Substitutions in a minibinder against PilT

The target was the twitching motility protein PilT from Oscillospiraceae.

Target sequence: MLQLIAGSKGTGKTKKIVGQAKAAVSQTDGKVAFIEKGAELTYDLPHDVRLFNTDDYDIGGAEAFYGFLAGIAASDYDVKHIFVDSVVKIVGDNTALVTEFVEKVDRLARKQEIEIVMTLSRDASEFSENINRFIVTNLA

Starting minibinder sequence: MRELYRRVERRIARKRGAKNLSPNKRAAILGQFMMLAGGGEIRDPEAIAYLKSIFEEVLAEVRAEEAQ

All structures and binding effects described here were computed, and none was measured.

The first candidate changed the binder's Asn24 to Gln, in helix 2, and the modelled interaction became stronger. Asparagine had rested against target Glu63 and hydrogen-bonded to its backbone. The longer glutamine kept the packing without the bond, so the contacts did not explain the gain. This became the best design so far.

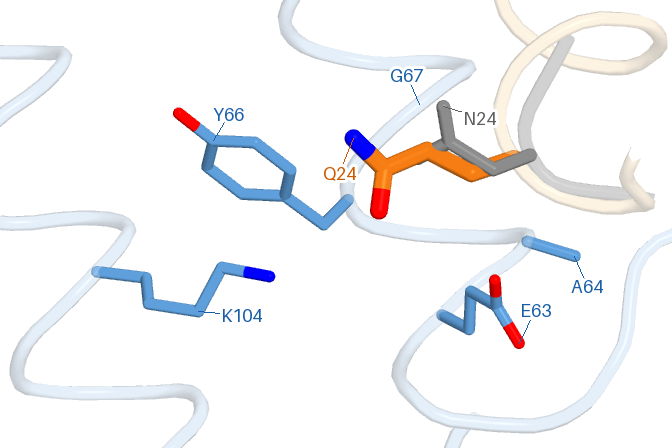
Asn24 to Gln near target Glu63, Tyr66 and Lys104, with the old side chain gray, the new one orange and target residues blue. Only one of the repeated predictions is pictured each time, with dashes for its possible hydrogen bonds; the description keeps to bonds found in a majority of the models.

Combining Pro23 to Asn, Gly38 to Phe and Glu41 to Leu was predicted to diminish binding sharply. In helix 2, Pro23 had grazed target Glu63 and Ala64, and the backbone of Gly38 had bonded to target Lys31. Glu41, in the following loop, had made backbone hydrogen bonds with target Ser75. No reliable bound arrangement emerged, and the cause could not be assigned to one substitution.

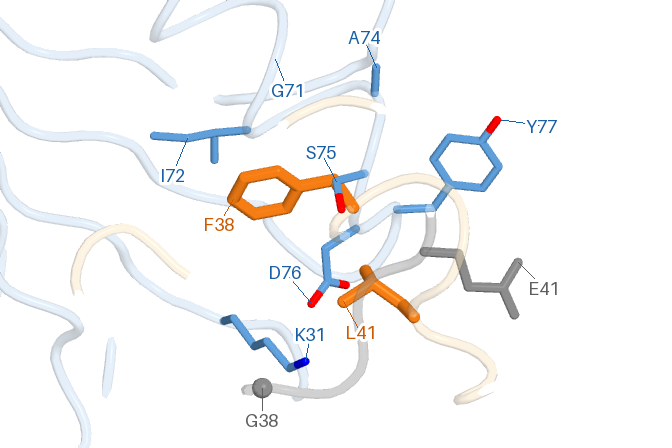
Glu41 to Leu and Gly38 to Phe, overlaid on the earlier pose near target Lys31 and Ser75.

With Met34 to Phe, in helix 2, the modelled interaction weakened. Methionine had packed against target Phe52 and Tyr57 while its backbone bonded to target Arg50. Phenylalanine retained only the packing, and the binder shifted, losing its Arg14 salt bridge to target Asp58 and its Gln32 contacts with target Ser75. A rigid ring may have fitted less readily than a flexible chain.

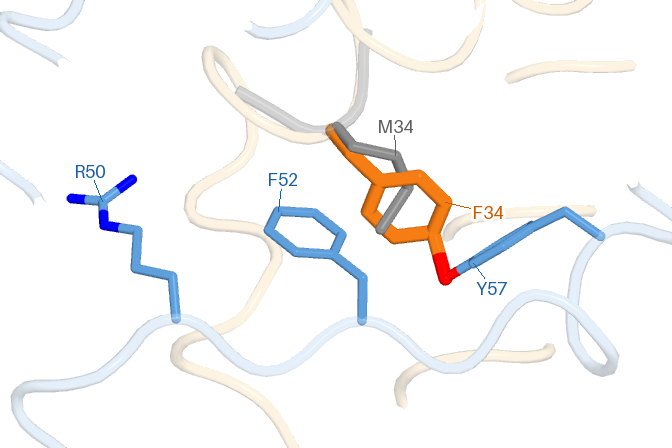
Met34 to Phe beside target Arg50, Phe52 and Tyr57.

Changing the loop residue Arg43 to Met greatly diminished predicted binding. Arginine had lain against target Tyr77 and hydrogen-bonded to the backbone of target Ala74. Methionine offers length but neither charge nor a side-chain hydrogen-bond donor, which may explain why the complex could no longer be modelled with confidence.

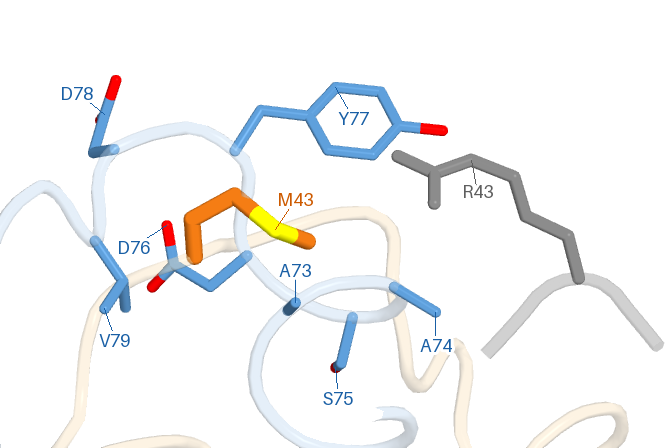
Arg43 to Met, overlaid on the earlier pose near target Ala74 and Tyr77.

The next candidate carried Leu30 to Phe, Gly40 to Asn and Arg43 to Tyr, and its modelled interaction was much weaker. Leu30, in helix 2, had nestled against target Tyr57, Ile59 and Phe68, while Gly40, in the loop, had only brushed target Ser75 and Asp76. The binder's placement became uncertain. Losing Arg43 again was a plausible cause, although the other substitutions could have contributed.

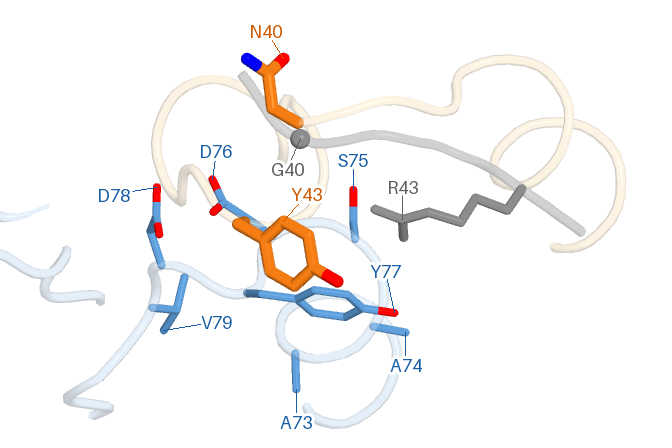
Arg43 to Tyr and Gly40 to Asn, overlaid on the earlier pose near target Ala74 to Tyr77.

Ser22 to Thr, just before helix 2, was predicted to diminish binding. Serine had lightly touched target Glu63, whereas threonine made no lasting contact, and the salt bridge between binder Arg14 and target Asp58 disappeared. The branched side chain may have disturbed the loop leading into the helix.

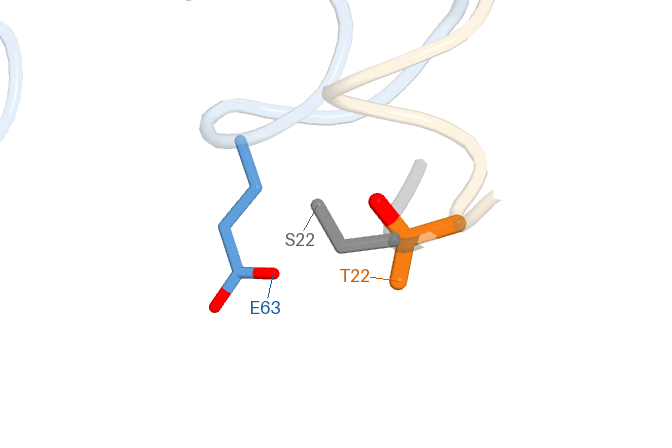
Ser22 to Thr near target Glu63.

The modelled interaction became far weaker when Met35, in helix 2, was changed to Tyr. Methionine had fitted against target Ile72, Ser75 and Asp76, but tyrosine yielded no dependable pose. The site probably lacked room for a broad, rigid ring.

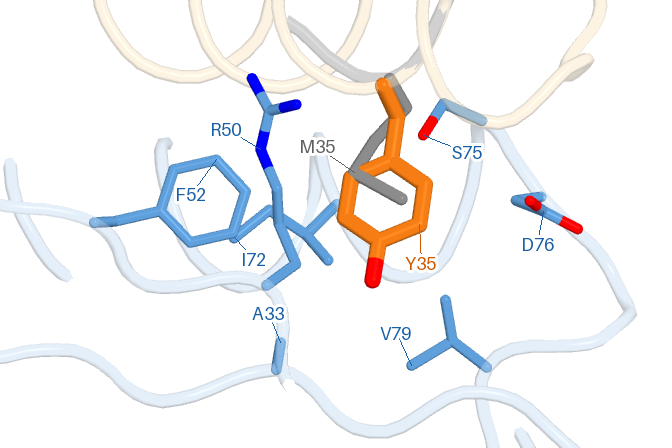
Met35 to Tyr near target Ile72, Ser75 and Asp76.

Gly31 to Arg, also in helix 2, brought a large fall in predicted binding. Glycine had sat just within reach of target Phe68, Gly71 and Ile72. With arginine the docking became unreliable, suggesting that a long, charged side chain could not fit where the helices met.

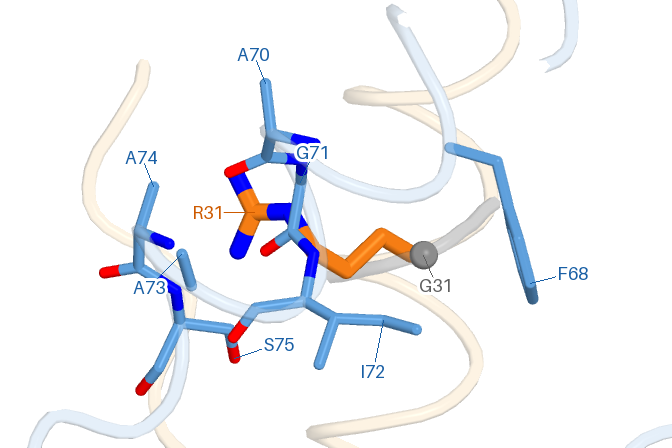
Gly31 to Arg, overlaid on the earlier pose against target Phe68, Gly71 and Ile72.

Substituting Leu30 to Lys left the modelled interaction much weaker. Leucine's packing against target Tyr57, Ile59 and Phe68 gave way to an uncertain arrangement. Burying a charge in this hydrophobic patch would probably have been costly.

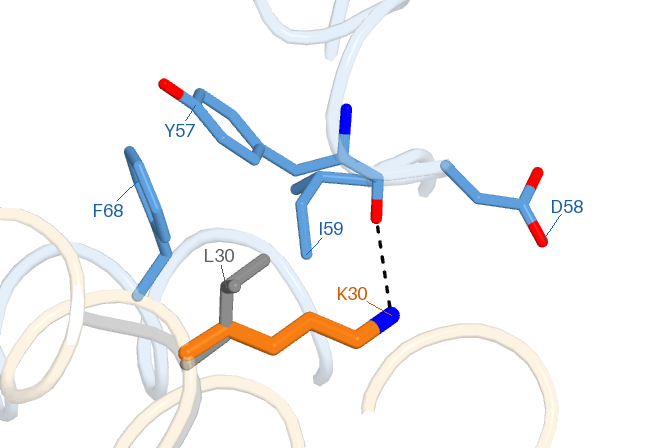
Leu30 to Lys beside target Tyr57, Ile59 and Phe68.

Together, Ala27 to Leu, Gly40 to Tyr and Arg43 to Gln were predicted to diminish binding severely. The small Ala27, in helix 2, had packed against target Ala64 and Phe68, and the loop positions had faced target Ala74 to Tyr77. No credible pose remained. Crowding at positions 27 or 40 and removal of the arginine were all possible causes.

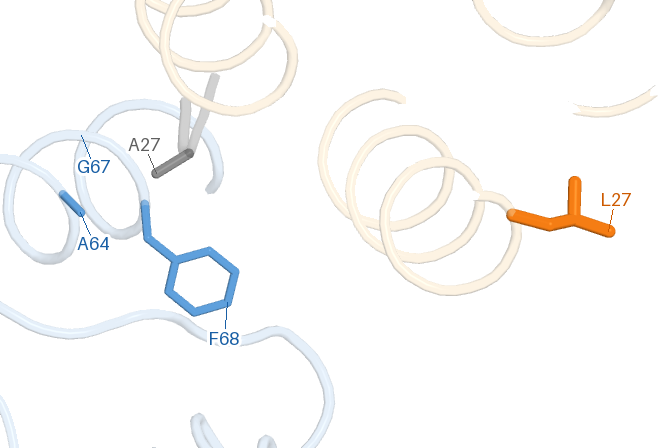
Ala27 to Leu, overlaid on the earlier pose near target Ala64, Gly67 and Phe68.

With Leu30 to Glu, the modelled interaction weakened greatly, and the binder had no well-defined placement. Since both positive and negative side chains had now fared badly here, target Tyr57, Ile59 and Phe68 appeared to need a nonpolar partner.

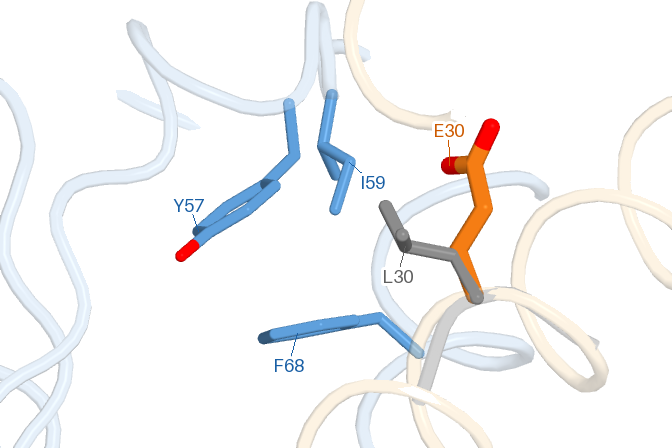
Leu30 to Glu beside target Tyr57, Ile59 and Phe68.

Shortening Glu41 to Asp diminished predicted binding. The backbone bonds to target Ser75 were replaced by packing and hydrogen bonding with target His47 as the binder moved. A salt bridge formed between binder Arg11 and target Asp76, but the one between Arg14 and target Asp58 broke, and Leu30 left target Phe68. The new contacts apparently did not compensate.

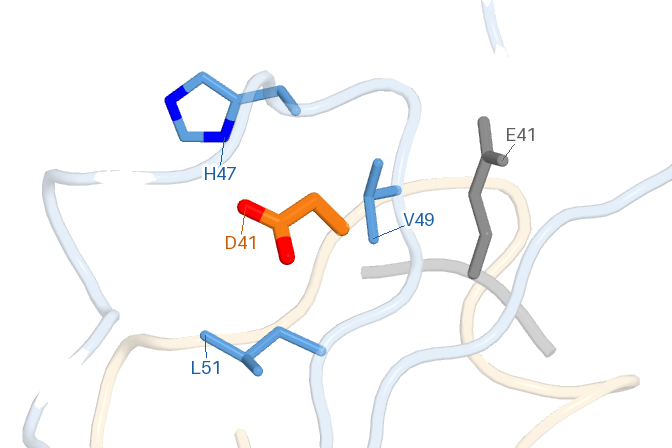
Glu41 to Asp near target His47, Val49 and Leu51, with the old binder overlaid on the new pose.

A candidate combining Leu4 to Ile, Ala27 to Gly and Ala28 to Ser was predicted to boost binding greatly. Position 4, in helix 1, made no persistent target contact before or after. In helix 2, Gly27 traded alanine's packing for a backbone-to-backbone hydrogen bond with target Phe68, while Ser28 kept the packing on target Gly67 and added a similar bond to it. Binder Pro23 also settled against target Ala64, and Gln24 bonded to target Lys104. The helices may have approached more closely, although no substitution could be credited alone. All three were carried forward with Gln24 in the new best design so far.

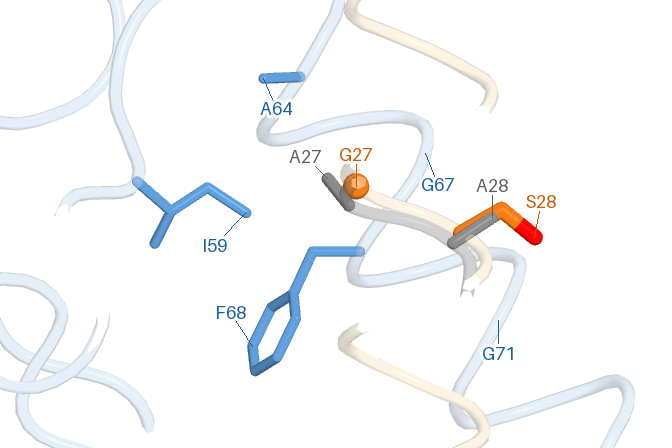
Ala27 to Gly and Ala28 to Ser facing target Ala64, Gly67 and Phe68.

On this background, Glu9 to Arg, Met34 to Phe and Gly39 to Ser made the modelled interaction far weaker. Glu9, in helix 1, had shared target Tyr57 with Met34, and Gly39, in the loop, had skimmed target Asp76. The resulting pose was too uncertain to interpret. Phe34 had been unfavorable alone, but its share here was unknown.

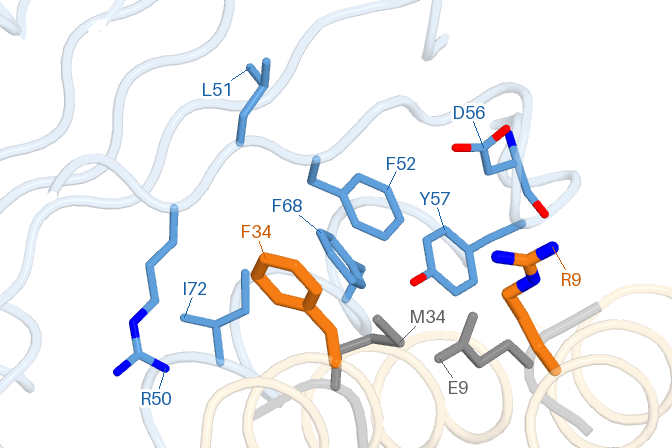
Met34 to Phe and Glu9 to Arg near target Phe52 and Tyr57.

Joining Met34 to Phe with Ile48 to Arg and Tyr50 to Ile also caused a steep drop in predicted binding. The latter positions, in helix 3, had no stable target contacts in either form. Phe34 kept the backbone bond to target Arg50 and packed against it, Phe52, Phe68 and Ile72, but left Tyr57. Binder Gln24 and Gln32 lost their bonds to target Lys104 and Ser75, respectively. The ring may have unsettled the interface, or the helix 3 substitutions the fold.

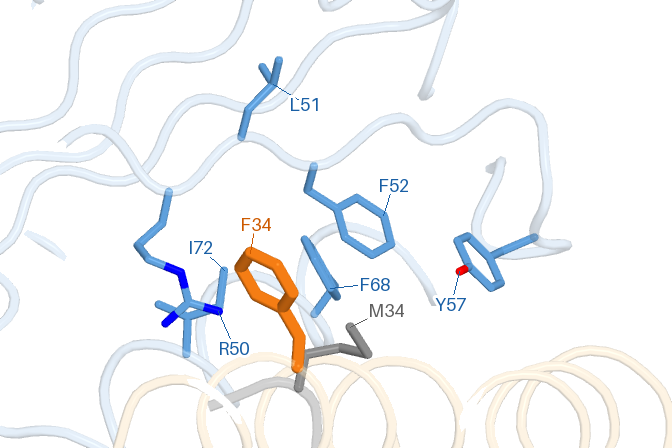
Met34 to Phe among target Arg50, Phe52, Phe68 and Ile72.

Glu41 to Phe was predicted to diminish binding markedly. The backbone bonds to target Ser75 survived, so the local contacts did not explain the loss. Elsewhere, binder Ala13 and Arg26 gained contacts with target Tyr57 and Asp58, but Arg14, Pro23 and Leu30 lost packing on target Asp58, Glu63 and Ile59, respectively.

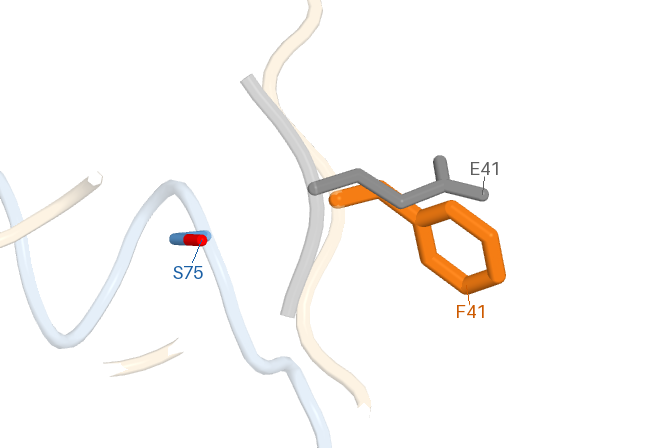
Glu41 to Phe beside target Ser75.

Gly31 to Ala weakened the modelled interaction. The added methyl group packed against target Phe68, Gly71 and Ile72, which glycine had scarcely reached. However, Leu30 lost target Ile59, and the bonds from Gln24 to target Lys104 and Gln32 to target Ser75 disappeared. As with arginine, though less severely, extra volume seemed to disturb the fit.

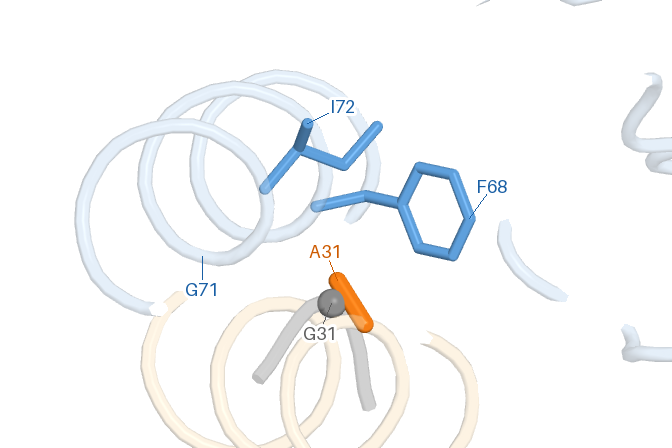
Gly31 to Ala against target Phe68, Gly71 and Ile72.

The best design overall carried Leu4 to Ile, Asn24 to Gln, Ala27 to Gly and Ala28 to Ser. Its interface was modelled confidently, and its predicted binding was far stronger than that of the starting design.

Final sequence: MREIYRRVERRIARKRGAKNLSPQKRGSILGQFMMLAGGGEIRDPEAIAYLKSIFEEVLAEVRAEEAQ

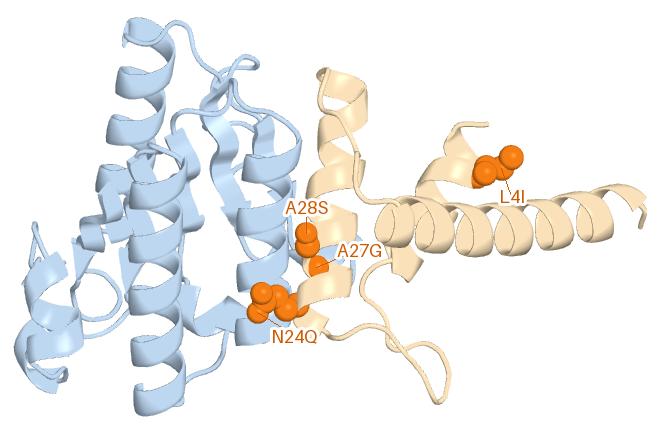
The final complex, with the target pale blue, the binder pale orange and side chains differing from the start as orange spheres.

Overall, the predictions favored a binder whose helix 2 lay close along the target helix spanning Glu63 to Ser75. That face suited glutamine at binder position 24, glycine at 31 and the small Gly27 and Ser28, which were tested only as part of a group. Beside them, the predictions favored nonpolar Leu30 against target Tyr57, Ile59 and Phe68, and flexible methionines at 34 and 35 against target Phe52, Tyr57 and Ile72. In the binder's loops, they favored keeping Ser22, Glu41 by target Ser75, Arg43 by target Tyr77 and the Arg14 salt bridge to target Asp58. They disfavored charge at position 30, added bulk at 31, aromatic rings at 34, 35 or 41, and new local contacts gained at the expense of the wider interface.